User: Which surface of the tail tube GTA-gp10-like protein from Hyphomicrobiales does this minibinder cover?

Target: MSTLSVNGARGEVALRVGGVDLVIAAEIGRLAAVSTALECKSFIDLYQRLLGAEVAATMAAIQHLTVKGDAGQAVQELRLTDFTACKNAFTAALMHHVGEDAGKDAAVKEGETATKKSPSPSETG

Starting binder: SNNSSELRAEIELRRANARVLERGLEDLEEKKRRSKSPRARERIARFQEHGRAAYEDHRSFLDAA

The predicted pose of the binder on its target:
Amino acid sequence: MSTLSVNGARGEVALRVGGVDLVIAAEIGRLAAVSTALECKSFIDLYQRLLGAEVAATMAAIQHLTVKGDAGQAVQELRLTDFTACKNAFTAALMHHVGEDAGKDAAVKEGETATKKSPSPSETG
Amino acid sequence: SNNSSELRAEIELRRANARVLERGLEDLEEKKRRSKSPRARERIARFQEHGRAAYEDHRSFLDAA
């Protein structure tokens, strides 16, 4: 039984890698650290790589998203059978955070929704 | 051996994560319903697909355990 406490209200998610118990959180500063380590071009790129179970992305996420537990040992014990568990935990952690932001900012974040505030006056009746 | 204890710990972890995913999927559905941007709705829907896959993986394990 894991002894690490998990604060779901803060977006914490339990993850076990090998025999190592971790708690991760996809806080924006931690996600930025992962993005920098992977040289991602956008947060969309970051999400795709984490949810695609890339080895380098998975290792970087364990290193930077871990708020409790021995991330270094977890990375050393990471096995192929752990990648689904990692991907699922990253999804859960991102969903908690992204759900809050995606609903608020998604409509304004992309240039596709940039309409001019006032259309030119026209002779249409 | 601690195989029984390890199994119980995994069951507990997967239940907790399934609850997080279920709640998160519900929250995303509400935000998608309120979104006025087709592109934002599409991005939310694609993320929901990942969330459903993760949820189903946990449920498959739990139902078999």
């Amino acid at each position: 039984m894991s002894t690490l406490s998990v604060n779901g209200a803060r977006g914490e998610v339990a993850l076990r890698v090998g025999g190592v118990d971790l708690v991760i959180a996809a806080e924006i500063g931690r996600l930025a650290a992962v993005s920098t380590a992977l040289e991602c071009k956008s947060f969309i790129d970051l999400y795709q790589r984490l949810l695609g179970a890339e080895v380098a992305a998975t290792m970087a996420a364990i290193q930077h998203l871990t708020v409790k537990g021995d991330a270094g040992q977890a990375v050393q014990e990471l096995r192929l059978t752990d990648f689904t568990a990692c991907k699922n935990a990253f999804t859960a952690a991102l969903m908690h955070h992204v759900g809050e932001d995606a609903g608020k900012d998604a409509a304004v974040k992309e240039g596709e929704t940039a309409t001019k505030k006032s259309p030119s006056p026209s002779e249409t009746g | 051996s601690n195989n029984s204890s390890e199994l119980r710990a995994e069951i507990e972890l997967r239940r907790a994560n399934a609850r997080v995913l279920e709640r998160g999927l519900e929250d995303l559905e509400e935000k998608k319903r309120r979104s006025k941007s087709p592109r934002a709705r599409e991005r939310i829907a694609r993320f929901q697909e990942h969330g459903r896959a993760a949820y189903e993986d946990h449920r498959s394990f739990l139902d078999a355990a």

Model: Its two helices cover a largely nonpolar helical face, including the target's Leu51, Thr91, Ala92, Leu94 and Met95, and reach the strand bearing Ala14 and Leu15. All structures and binding outcomes here are computed, not measured.

User: Would E6R, early in the binder's first helix, be an affinity-maturing change?

Model: No, it erodes predicted affinity. Glu6 only grazes the target's Arg16. An arginine puts a second positive charge beside that residue, and the binder shifts, plausibly through repulsion.

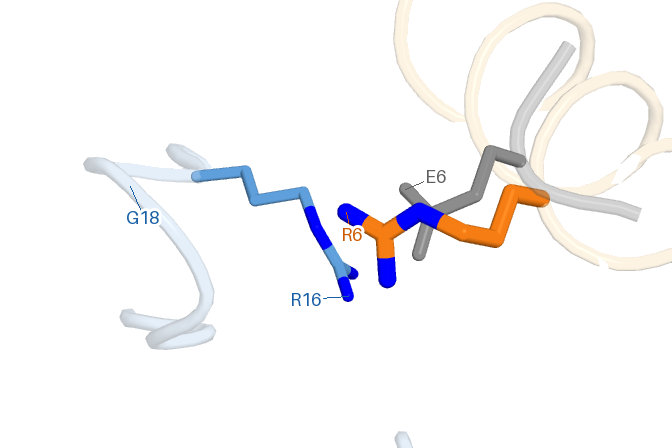
E6R near the target's Arg16 and Gly18, with the old side chain gray, the new one orange and target residues blue. In every panel, a dashed line is a polar contact in that particular model; some don't hold up in repeat predictions, and the text doesn't count them.

User: Is binding preserved with L13Q, further along that helix?

Model: No, predicted binding is reduced. Leu13 rests against the target's Ala14 and Leu15, while glutamine keeps only Ala14. A polar amide seems a poorer match for this nonpolar stretch of strand.

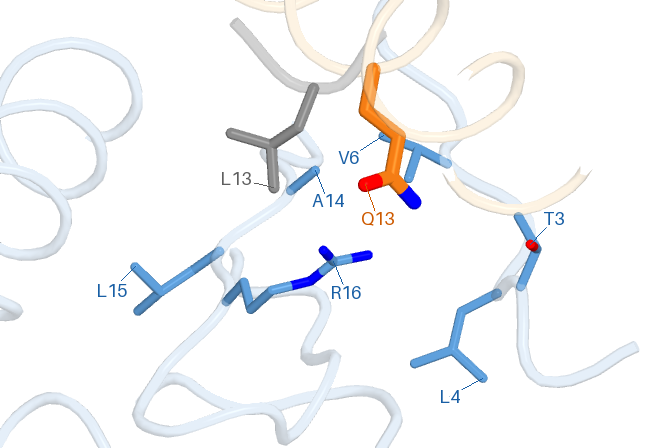
L13Q with the target's Val6, Ala14 and Leu15.

User: Weaker or stronger: the binder with H50W in its second helix?

Model: Much weaker, by prediction. Both histidine and tryptophan lie against the target's Leu51, but the pose moves. The larger ring may not fit without displacing the helix.

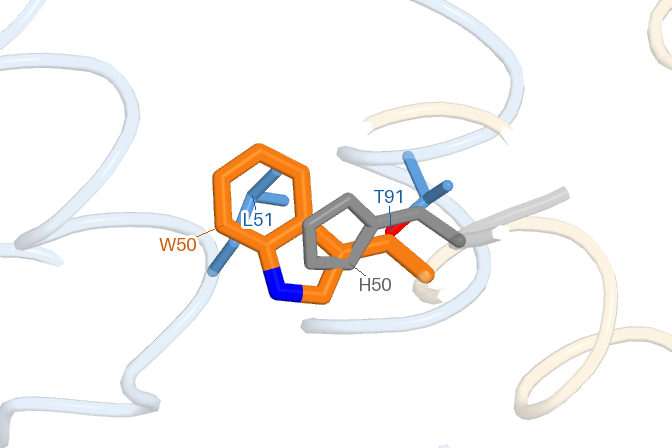
H50W beside the target's Leu51 and Thr91.

User: Does A16R, in the first helix, mature affinity?

Model: Yes, predicted affinity improves. Ala16 has no lasting contact, whereas arginine reaches the target's Val6, probably using the hydrocarbon part of its long side chain. The binder's Lys31 also gains a hydrogen bond to the backbone of the target's Gly99. This becomes the best design so far, and the next step builds on it.

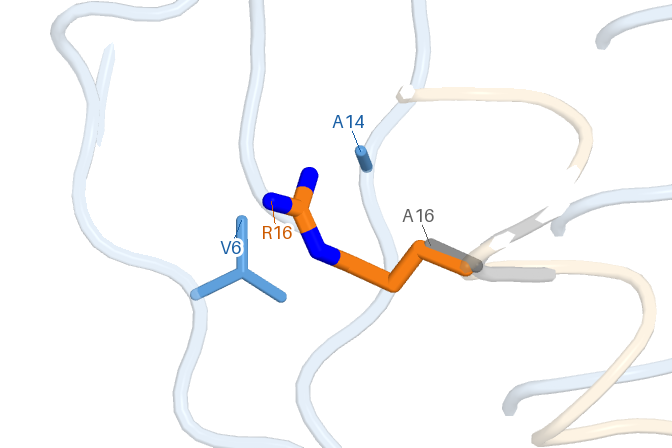
A16R with the target's Val6 and Ala14.

User: Does binding hold up with R43Q in the second helix?

Model: No, it is predicted to fall. Arginine and glutamine both lean on the target's Ile44, so the contacts leave the loss unexplained. Arg43 stays.

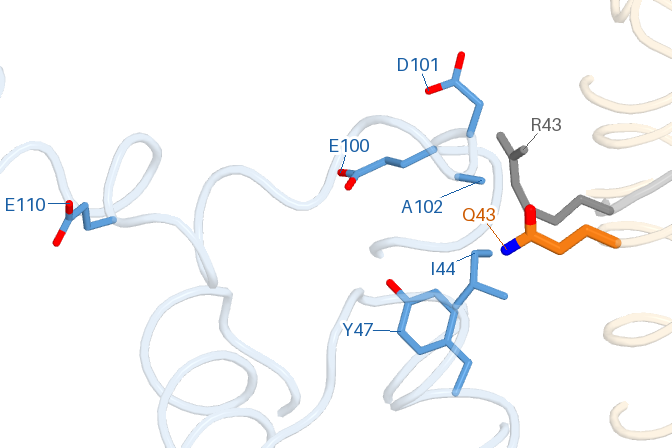
R43Q among target residues including Ile44, Tyr47 and Asp101.

User: Is the binder weaker or stronger with K31S, late in the first helix?

Model: Weaker, in the prediction. Lys31 hydrogen-bonds to the backbone of the target's Gly99 and lies against Gly99 and Ala102. Serine keeps no stable contact, and the pose shifts. It is probably too short to reach that loop.

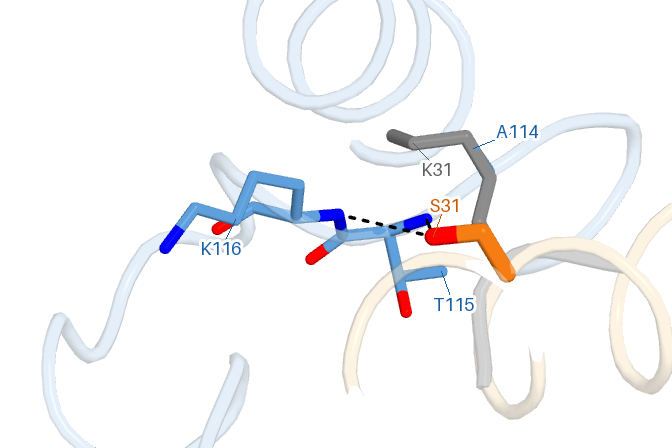
K31S with the target's Ala114, Thr115 and Lys116, the old binder overlaid on the new pose.

User: Would A9I, L13H and N17D together, all in the first helix, mature affinity?

Model: No, they erode predicted affinity. Ala9 touches the target's Met1, while isoleucine only brushes Ser2. His13 keeps the target's Ala14 but trades Leu15 for Val6. Asn17 hydrogen-bonds to the Ala14 backbone, whereas aspartate, whose carboxylate cannot donate a hydrogen bond, lies against the target's Ala92.

The pose shifts too: the binder's Val20 moves from the target's Ala92 to His96, and its Lys31 loses the bond to Gly99. No single replacement can be blamed.

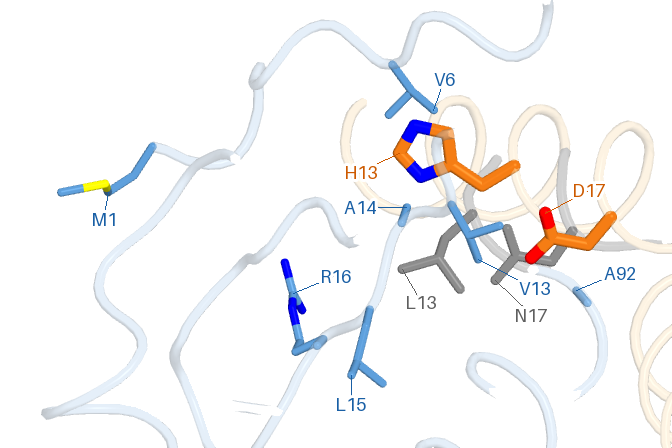
L13H and N17D with the target's Val6, Ala14, Leu15 and Ala92.

User: Is binding preserved with L13W, R16Y and K31Q in the same helix?

Model: No, predicted binding drops sharply. The old side chains engage the target's Ala14 and Leu15, Val6, and the Gly99 loop, respectively. The variant has no reliable placement, so its contacts cannot be read. Bulky rings might crowd the strand, but the three effects are inseparable.

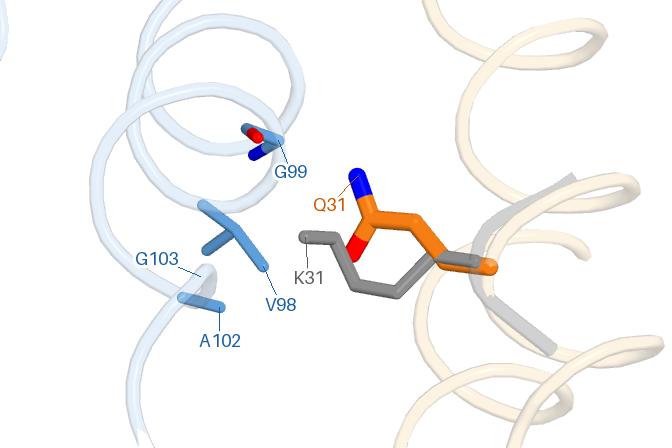
K31Q near the target's Val98, Gly99 and Ala102, the variant overlaid on the earlier pose.

User: Weaker or stronger with A40R, in the second helix?

Model: Stronger, as modelled. Ala40 hardly reaches the target's Ala106, while arginine forms a salt bridge with the target's Asp101. Length and positive charge seem to suit this acidic loop. A40R joins A16R in the best design so far.

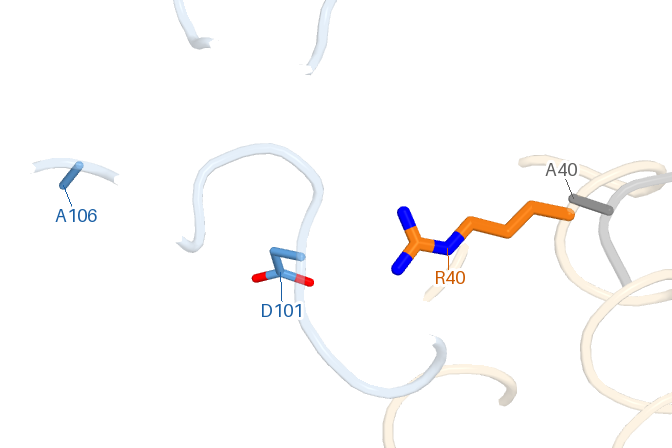
A40R with the target's Asp101 and Ala106.

User: Is L21F, in the middle of the first helix, affinity-maturing?

Model: No, it badly erodes predicted affinity. Leu21 nestles against the target's Thr91, Ala92 and Met95, and with phenylalanine no dependable pose emerges. Both side chains are hydrophobic, so shape is the likely problem: a broad, rigid ring may not fit where leucine does.

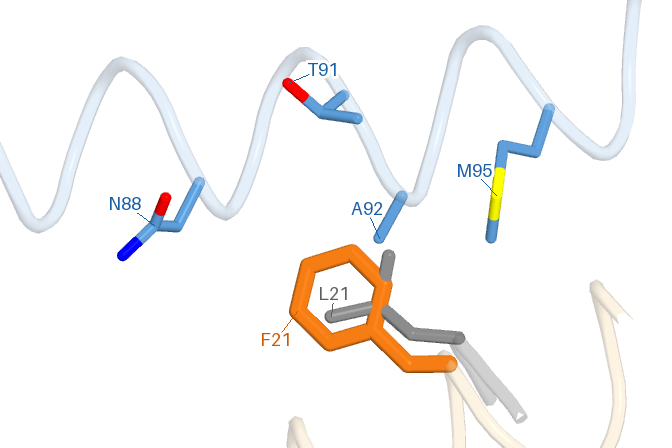
L21F beside the target's Asn88, Thr91, Ala92 and Met95.

User: Is binding preserved with N2M in the binder's opening loop, plus E12D and R19A in its first helix?

Model: Preserved and improved, according to the prediction. None of these positions holds a lasting target contact before or after, so the contacts do not explain the gain, and no one replacement earns the credit. All three carry into the best design so far.

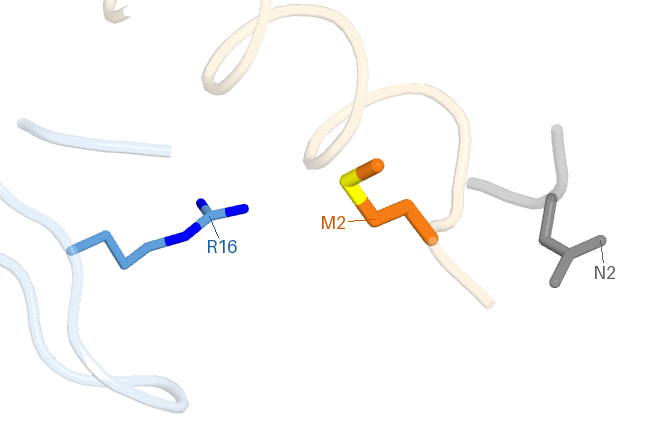
N2M with the target's Arg16, the old binder overlaid on the new pose.

User: Weaker or stronger with E10M and G24L in the first helix and D57G in the second?

Model: Far weaker, as computed. Beforehand, Glu10 skims the target's Arg16, Gly24 skims its Met95, and Asp57 hydrogen-bonds to its Asn88. Afterwards the binder cannot be placed with confidence. Leucine might crowd Met95, and glycine removes a hydrogen-bonding side chain and tends to loosen helices, but neither effect is isolated.

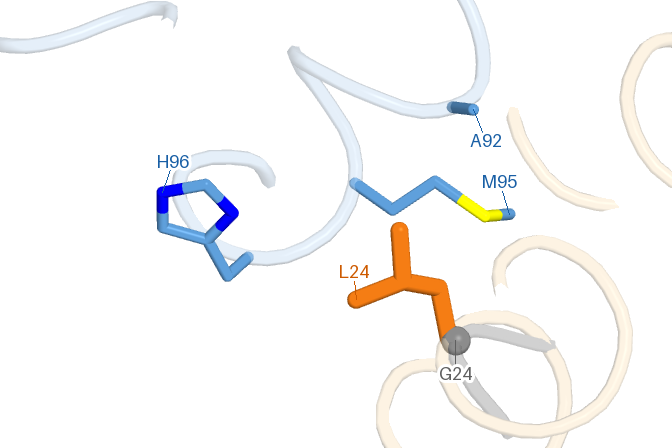
G24L near the target's Ala92, Met95 and His96, the variant overlaid on the earlier pose.

User: Would L28R, in the first helix, mature affinity?

Model: No, predicted affinity falls steeply. Leu28 sits against the target's Val98, while arginine lies on Met95. The binder's Leu21 loses its own contact with Met95, and its Arg43 leaves the target's Ile44. A long, charged side chain appears to disturb the surrounding nonpolar packing.

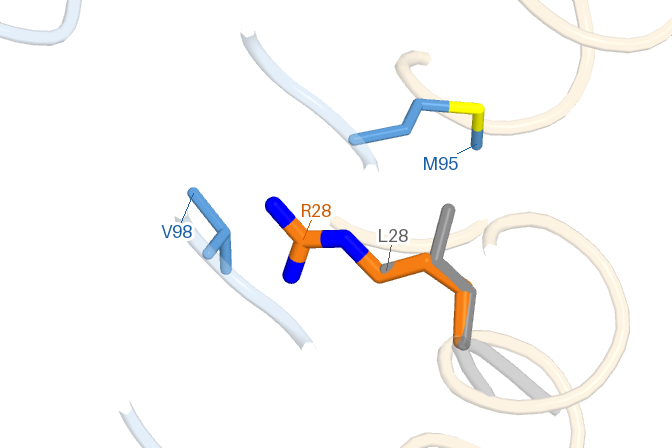
L28R with the target's Met95 and Val98, the old binder overlaid on the new pose.

User: Does binding survive L28A at the same position?

Model: It is greatly reduced in the prediction. Alanine only grazes the target's Met95 and Val98, and the pose shifts. The binder's Asp27 meets the target's Gly99, while its Leu13 loses the target's Leu15. Taken with the arginine result, this suggests that position 28 needs both nonpolar character and enough bulk to reach Val98.

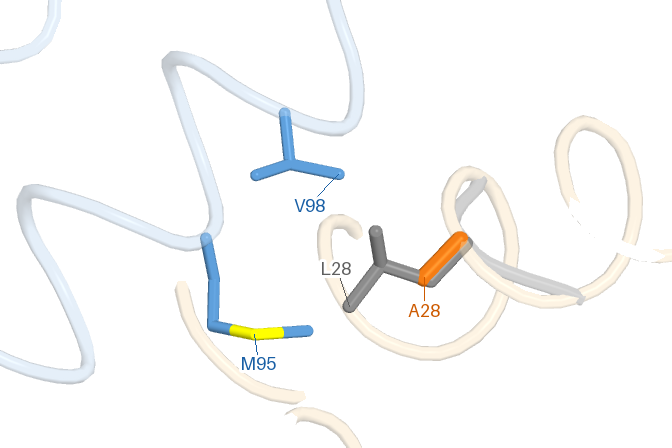
L28A with the target's Met95 and Val98, the old binder overlaid on the new pose.

User: Weaker or stronger with R16F and L21S in the first helix and F47H in the second?

Model: Predicted to be much weaker. In the best design so far, the binder's Arg16 touches the target's Val6, Leu21 covers Thr91, Ala92 and Met95, and Phe47 lies among Leu51, Thr91, Leu94, Met95 and Val98. The variant finds no trustworthy pose. Making two central hydrophobic residues more polar is a plausible cause, though R16F may contribute.

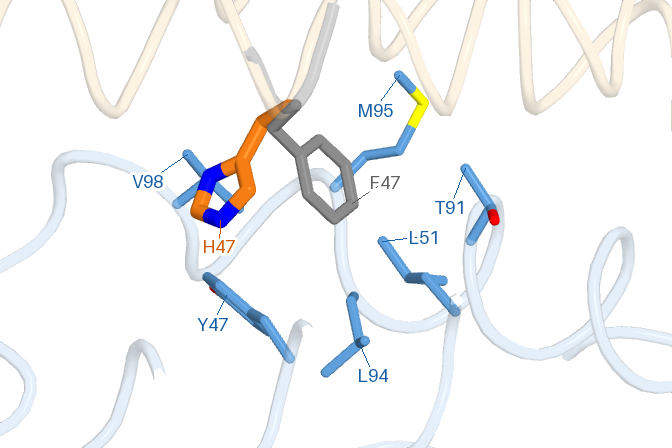
F47H among the target's Leu51, Thr91, Leu94, Met95 and Val98, the variant overlaid on the earlier pose.

User: Would K31M, in the first helix, count as affinity-maturing?

Model: No, it strongly erodes predicted affinity. Lys31 by now only brushes the target's His96, Val98 and Glu100. Methionine settles against Val98, but the binder adopts a different pose. Serine and methionine both remove the positive charge near an acidic loop, which may matter, although lysine's light contacts do not account for so large a loss.

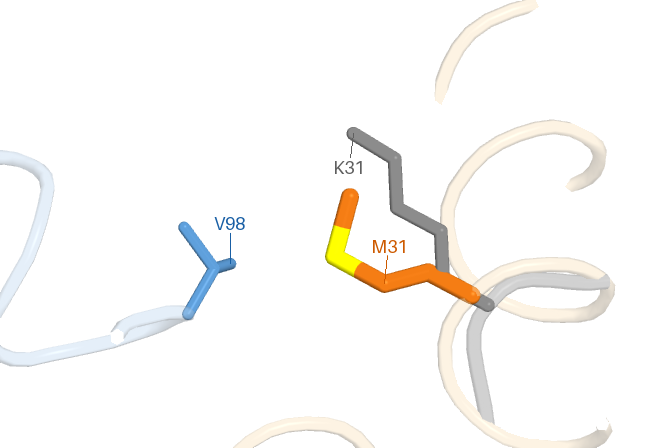
K31M with the target's Val98, the old binder overlaid on the new pose.

User: Which design is best overall?

Model: The one carrying N2M, E12D, A16R, R19A and A40R. Its predicted binding is far better than that of the starting design, and its interface is modelled with confidence.

Final binder: SMNSSELRAEIDLRRRNAAVLERGLEDLEEKKRRSKSPRRRERIARFQEHGRAAYEDHRSFLDAA

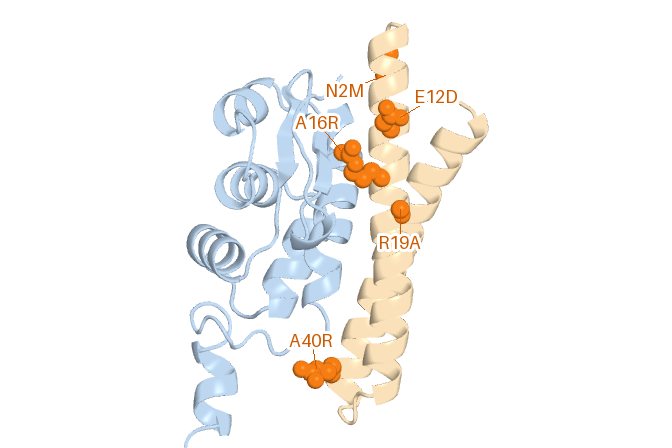
The final complex, with the target pale blue, the binder pale orange and side chains that differ from the start as orange spheres.

User: What does this target want from a binder?

Model: The predictions favor a closely fitted hydrophobic center. The binder's Leu21, Leu25 and Phe47 surround the target's Met95, with Val20 on Ala92 and Leu28 on Val98. Leucine is preferred to the alternatives tried at positions 21 and 28. On the second helix, histidine at 50 suits the target's Leu51 better than tryptophan, and arginine at 43 beats glutamine beside the target's Ile44.

At the strand, they favor nonpolar Leu13 against the target's Ala14 and Leu15, and a long Arg16 reaching its Val6. Hydrogen bonds run from the binder's Asn17 to the target's Ala14 backbone and from its Asp57 to Asn88, though neither binder residue is changed alone.

Near the target's acidic loop, they favor long, positive side chains at binder positions 31 and 40. In the final design, Arg40 hydrogen-bonds to the backbone of the target's Gly99 in place of the earlier salt bridge to Asp101, so its value may lie in reach as well as charge.

The predictions disfavor larger rings at binder positions 21 and 50, a polar residue at 13, a charged or very small one at 28, a neutral replacement for Lys31, and a positive charge at position 6 facing the target's Arg16.